# Side-chain changes in a nanobody designed against Candida auris uL30m

The nanobody covered a surface of the large ribosomal subunit protein uL30m formed by its N-terminal segment, adjoining strands and one face of a helix. All structures were models, and the effects on binding were computed estimates that have not been tested experimentally.

Target sequence: MSQNWFYRITQLRSTIGMPPVTRKNIAALGLKRRNQTVYQRVSAATAHRLRLVKELVRIDLLKENEIEEAKKQDKQKWPKGFAQVGKL

Starting nanobody: QVQLVESGGGLVQPGGRLRLSCAASGFILDLPMYQWYRQSPGTERELVAAIDTFLDMTDYGDSVKGRFTISRDNAKTTVYLEMNSLKPEDTATYYCSAKQGKDVYWGRGTQVTVSS

This is the structural model for those sequences.
Amino acid sequence: MSQNWFYRITQLRSTIGMPPVTRKNIAALGLKRRNQTVYQRVSAATAHRLRLVKELVRIDLLKENEIEEAKKQDKQKWPKGFAQVGKL
Amino acid sequence: QVQLVESGGGLVQPGGRLRLSCAASGFILDLPMYQWYRQSPGTERELVAAIDTFLDMTDYGDSVKGRFTISRDNAKTTVYLEMNSLKPEDTATYYCSAKQGKDVYWGRGTQVTVSS
Repeated sequence: MSQNWFYRITQLRSTIGMPPVTRKNIAALGLKRRNQTVYQRVSAATAHRLRLVKELVRIDLLKENEIEEAKKQDKQKWPKGFAQVGKL
Repeated sequence: QVQLVESGGGLVQPGGRLRLSCAASGFILDLPMYQWYRQSPGTERELVAAIDTFLDMTDYGDSVKGRFTISRDNAKTTVYLEMNSLKPEDTATYYCSAKQGKDVYWGRGTQVTVSS
């Protein structure tokens, strides 16, 4: 029995204006828009692709059992209503 | 032909240090994920440390954080486990592993014994 490893990948910058090869690599990771997070199994192909787009993404290494907690945190990036209350 | 070979195990006193090596050859060199596991008699294998050699990201088991360091050489043929502040609880057979997706490869293991 061995640990399954995953990349948690968040797109930080838009691909608008980027070369076609860069847009293709981002799309192949399953990323469609800025601030989207995807989870991909660790593999040589995915790792190589991530090196090509490193400046556009944030990458975290996760164990399989950490994915559910990470997804909960992704959904809670901004507490609902908090910023509106702080304006007043 | 052996594709993962551990070495550097031995007997050491509590508080001591050891450096384990895992030499890789063949197609194993192309895999992104290398791991150290350990196992004591009557227990399941426990993840100790992991390194992604493509992106140079690491992770550690809770019981070894701050004491153990996983690294690799520049040629990417050898992965190391530097073990400091060793405790009797660290006594185990240490196994090197390489993984891609569902495919897992294991070394034969090296014994580490921490005792007075």

Both chains were numbered sequentially, without an antibody numbering scheme. All changes were in the binder, and each variant was compared with the reference, the best design up to that point.

Variant 1. D52M+L55M was predicted to weaken binding greatly, and no reliable complex emerged. In CDR2, D52 had hydrogen-bonded to target Y7, while L55 lay against target Y7, L50, R51 and I59. Two flexible methionines may have anchored the loop poorly.

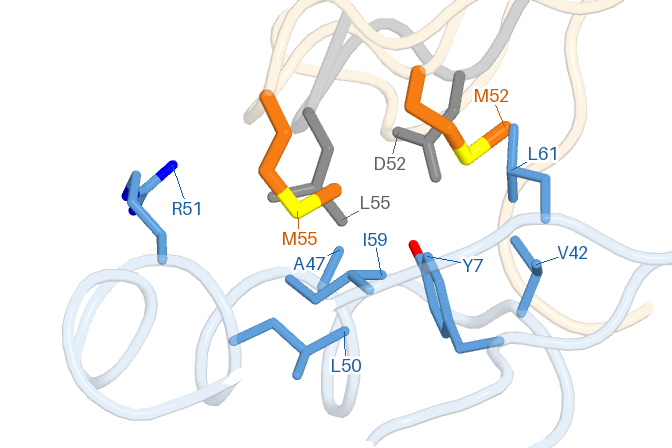
D52M+L55M near target Y7, L50, R51 and I59, with old side chains gray, new ones orange and target residues blue. In every panel, a dashed line is a polar contact in that particular model; some don't hold up in repeat predictions, and the text doesn't count them.

Variant 2. P32I in CDR1 was predicted to be neutral and was not kept. Isoleucine preserved proline's contacts with target V42 and A44 but lost S43, suggesting that either nonpolar side chain could serve.

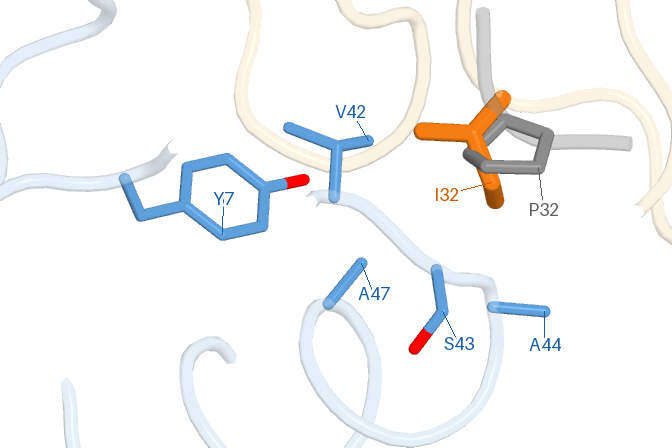
P32I beside target V42, S43 and A44.

Variant 3. Q35Y+D59Y+Q100M was a much poorer predicted binder, with no dependable placement. Q35 had hydrogen-bonded to target W5, and D59 had touched W5 and formed a salt bridge with target K63; CDR3 residue Q100 was peripheral. Two tyrosines may have crowded the tryptophan.

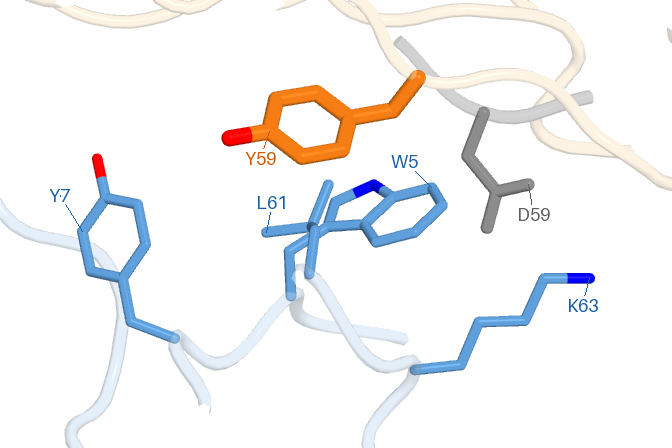
D59Y with target W5, L61 and K63.

Variant 4. A50P+D52K+D59E was predicted to be strongly deleterious, leaving the binding mode unresolved. A50 had rested against target W5. Proline could have distorted the binder strand there, while lysine reversed the charge beside target Y7 and glutamate lengthened the partner of target K63.

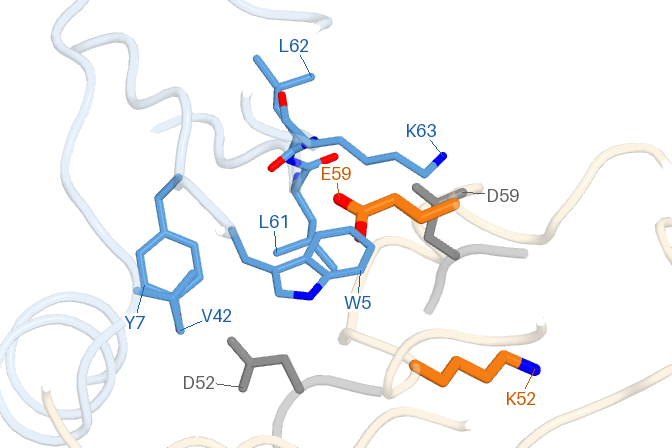
D52K and D59E near target W5, Y7 and K63.

Variant 5. P32T+A50R+K99W was expected to be a far weaker binder and could not be positioned reliably. K99 in CDR3 had hydrogen-bonded to target S2 and N4, and P32 had touched target V42. Arginine may have been too large for alanine's place against target W5, though its effect was not isolated.

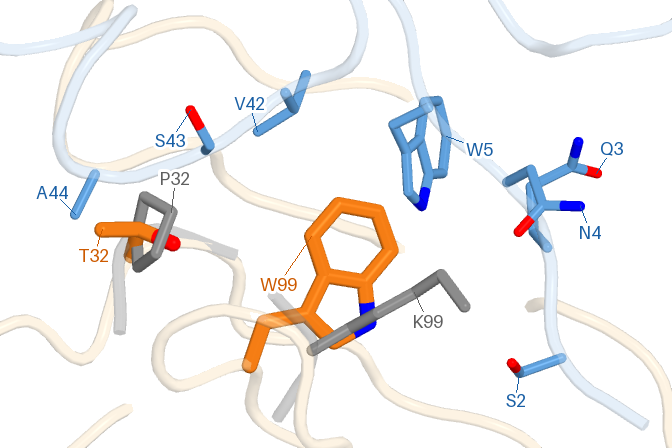
P32T and K99W with target S2, N4 and V42.

Variant 6. With Q35K+A50Y+M57V, the modelled interface deteriorated sharply and no credible arrangement remained. The changes put a charge and a large ring at two positions facing target W5, and shortened the CDR2 side chain covering target I59 and L61. Crowding at W5 was again plausible.

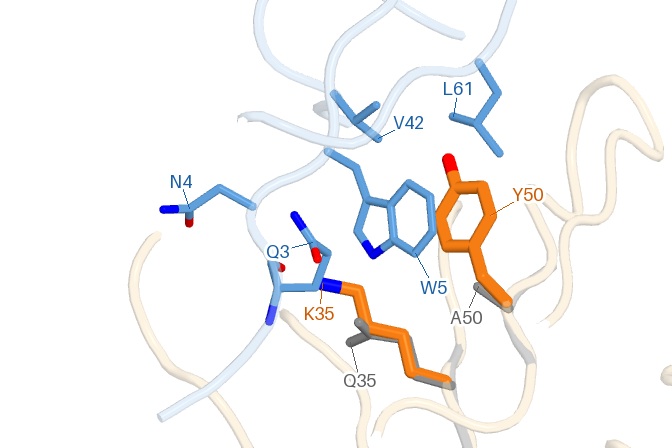
Q35K and A50Y around target W5.

Variant 7. D30E+F54I+K99L was a better predicted binder and became the reference. D30 in CDR1 had only grazed target A44, whereas the longer glutamate lay against it and hydrogen-bonded to target H48. I54 in CDR2 kept phenylalanine's contacts with target A44 and A47 and added H48. Closer fit to this helix may have outweighed the loss of K99's hydrogen bonds and of the salt bridge from D59 to target K63.

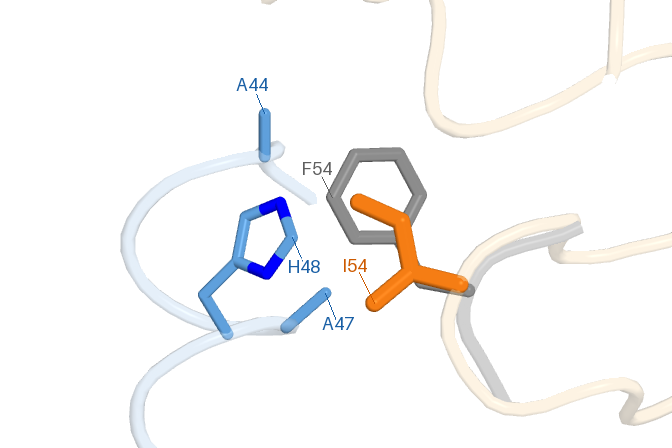
F54I against target A44, A47 and H48.

Variant 8. M33W+I54L+L99H was predicted to weaken binding severely and gave no trustworthy complex. M33 in CDR1 had fitted among target W5, V42 and L61, where a rigid indole may have lacked room. Leucine also reshaped the helix contact at position 54, while L99 had made little contact.

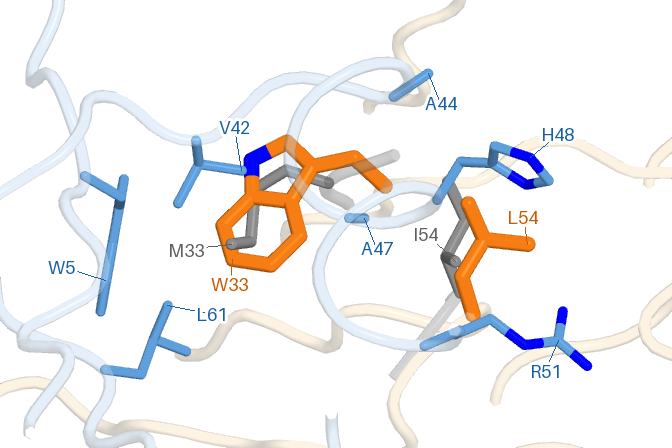
M33W and I54L with target W5, V42, A47 and L61.

Variant 9. L55F+V104D was expected to be a weaker binder. Phenylalanine left leucine's site at target Y7, A47, L50 and R51 for K54 and I59. In CDR3, D104 replaced valine's nonpolar contact with target S2 with a hydrogen bond. Binder E30 traded target H48 for a salt bridge with R51, and D52 lost its bond to target Y7. These mixed exchanges did not identify the cause.

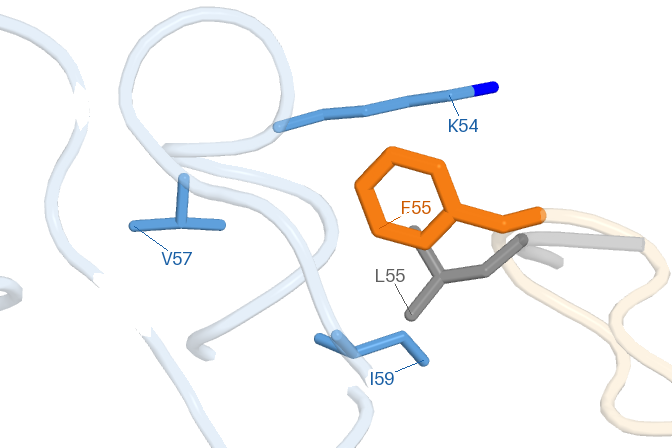
L55F beside target K54, V57 and I59.

Variant 10. M57L+G101D+K102D was predicted to be neutral, and the reference stood. L57 still covered target I59 and L61, exchanging D60 for Y7. In CDR3, D101 remained marginal and D102 formed a salt bridge with target R41, where lysine had placed a like charge. The new pairing brought no net gain, perhaps because it was peripheral.

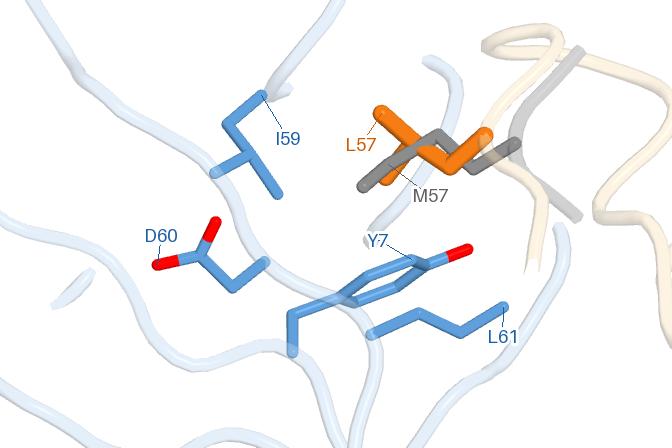
M57L with target Y7, I59, D60 and L61.

Variant 11. M57I left predicted binding essentially unchanged and was not retained. Isoleucine kept target I59 and L61 but lost D60. Elsewhere, the L55 backbone gained a hydrogen bond to target K54 and Q35 lost its bond to target W5. Position 57 appeared to accept different aliphatic shapes.

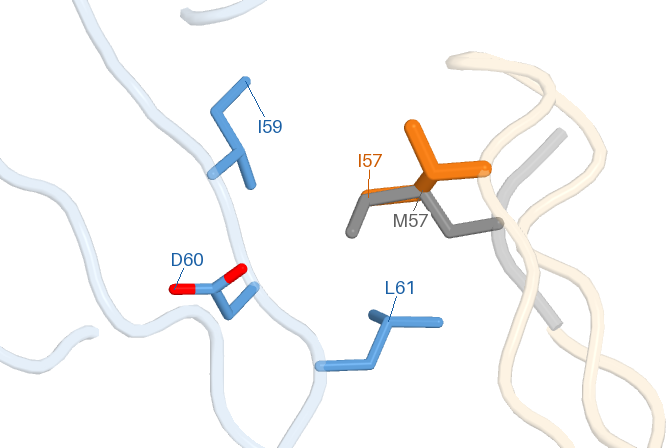
M57I near target I59, D60 and L61.

Variant 12. E30Y+M33Y+I54L was a far poorer predicted binder, and its orientation was uncertain. It replaced the glutamate bonded to target H48 and put a ring in methionine's place among target W5, V42 and L61. As in variant 8, an aromatic residue at 33 came with I54L, so their effects could not be separated.

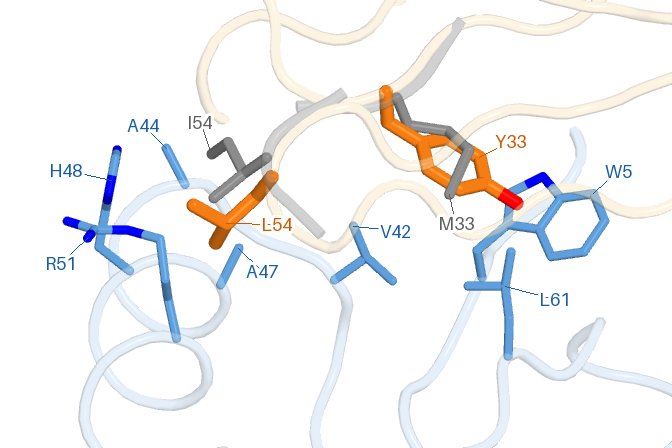
M33Y and I54L with target W5, V42, H48 and L61.

Variant 13. D52I+L55F+M57L was predicted to be highly deleterious, with no well-defined complex. All three CDR2 residues had lined the patch around target Y7 and I59. M57L had been tolerated in variant 10, so suspicion fell on losing the small polar D52, alone or together with the added bulk at 55.

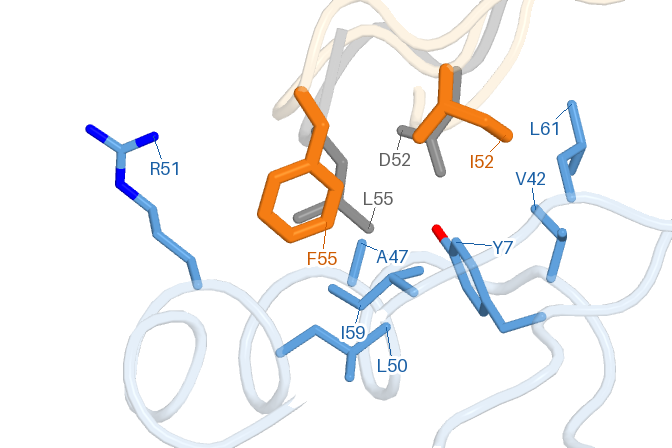
D52I and L55F near target Y7, L50 and I59.

Variant 14. With D59N+G101L, the modelled interface improved, and this became the reference. D59 had sat near the like charge of target E66. Neutral asparagine hydrogen-bonded to E66 and the target L61 backbone while still touching W5. L101 made no consistent contact, making N59 the likelier, though unproven, contributor. Framework Y37 gained a hydrogen bond to target K63, and D52's bond to target Y7 was lost, so it appeared dispensable.

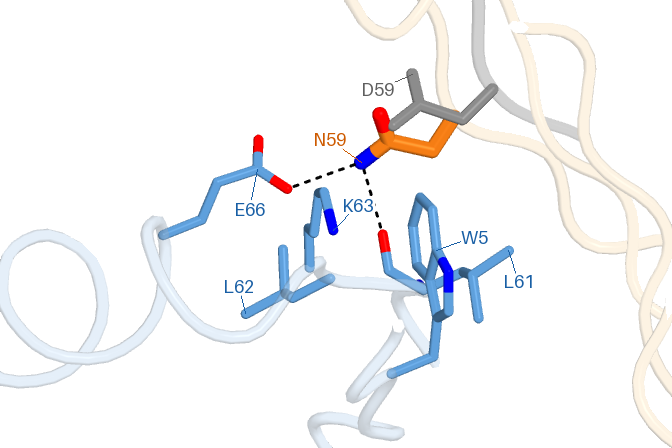
D59N with target W5, L61, K63 and E66.

Variant 15. I54E+L55I was predicted to weaken binding. E54 formed a salt bridge with target R51 but gave up isoleucine's contacts with A44 and H48, while I55 kept most of leucine's partners. Binder E30 also lost target H48. The charge pair may not have compensated for reduced coverage of the helix.

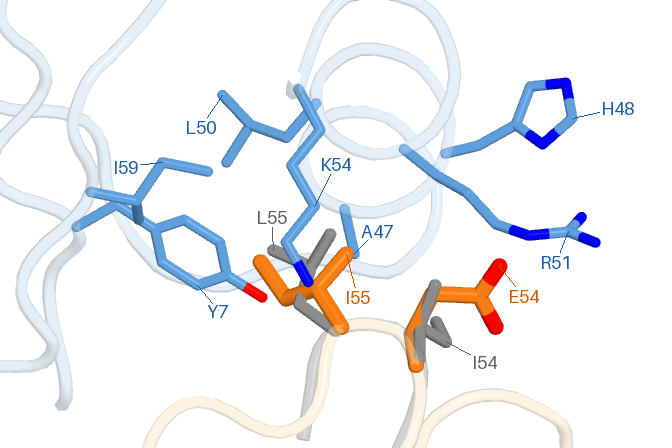
I54E and L55I with target A47, H48, R51 and I59.

Variant 16. P32G+N59Y was expected to be a much weaker binder. Glycine lost proline's contact with target A44 and may have loosened CDR1, where E30 parted from target H48. Y59 touched more of the target and still hydrogen-bonded to E66, but lacked asparagine's bond to the L61 backbone. Either loss could have mattered.

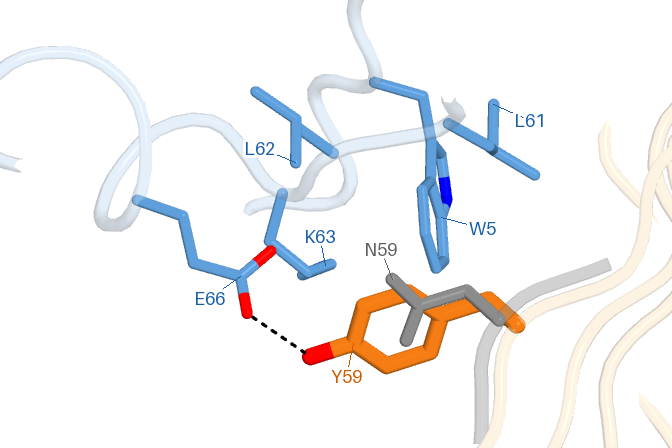
N59Y beside target W5, L61, K63 and E66.

Variant 17. T53P was predicted to be deleterious. Threonine had made no consistent target contact, and proline only brushed target Y7 and V42. Binder D52 regained its bond to target Y7, while E30 lay less closely against target H48. The contacts explained little; proline may have constrained CDR2 unfavorably.

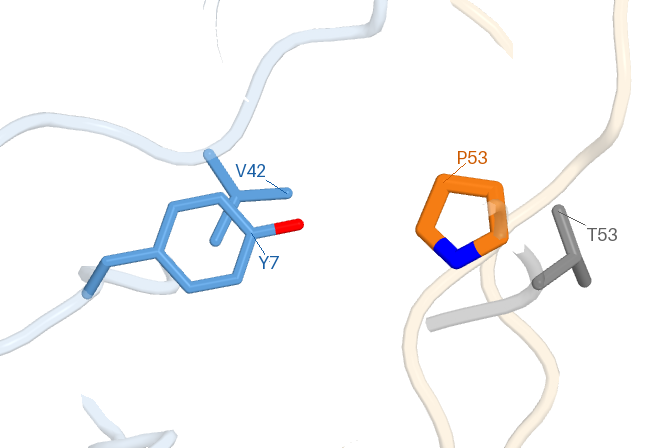
T53P near target Y7 and V42.

Variant 18. L55F was predicted to strengthen binding and was carried forward. The binder shifted as the ring left target Y7, A47, L50 and R51 to lie against K54, V57 and I59. Binder E30 exchanged target H48 for a salt bridge with R51, which also hydrogen-bonded to the binder L31 backbone. Variant 9 had rearranged similarly but included V104D and lacked D59N+G101L, so either difference could explain the opposite outcome.

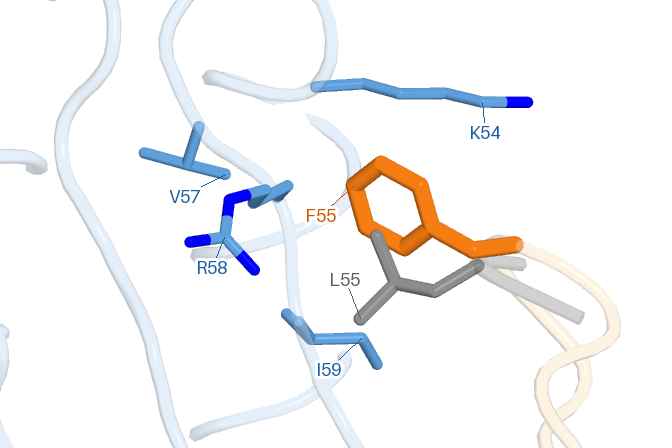
L55F with target K54, V57, R58 and I59.

The best design overall was variant 18, carrying D30E+F54I+L55F+D59N+K99L+G101L. It was a much better predicted binder than the starting nanobody, and its interface was modelled with confidence.

Final nanobody: QVQLVESGGGLVQPGGRLRLSCAASGFILELPMYQWYRQSPGTERELVAAIDTIFDMTNYGDSVKGRFTISRDNAKTTVYLEMNSLKPEDTATYYCSALQLKDVYWGRGTQVTVSS

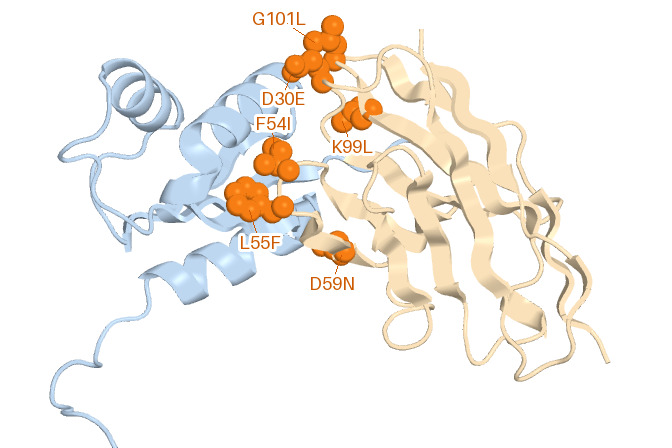
The final complex, with the target pale blue, the binder pale orange and side chains differing from the start as orange spheres.

The predictions favored a close fit around target W5, supplied by flexible M33, polar Q35, small A50 and framework L47. Along the target helix and neighboring strand, they favored nonpolar I54 against A47, L50, R51 and K54, aromatic F55 against K54, V57 and I59, and acidic E30 paired with R51. At binder position 59, they favored a neutral amide able to bond to target E66 and the L61 backbone. Position 57 accepted methionine, leucine or isoleucine over target I59, and position 32 accepted proline or isoleucine near target V42.

Proline at 53 was best avoided. Larger residues around target W5, replacement of D52, glycine at 32 and leucine or glutamate at 54 also accompanied poorer predictions, although only in combination with other changes. An added salt bridge did not by itself ensure better predicted binding.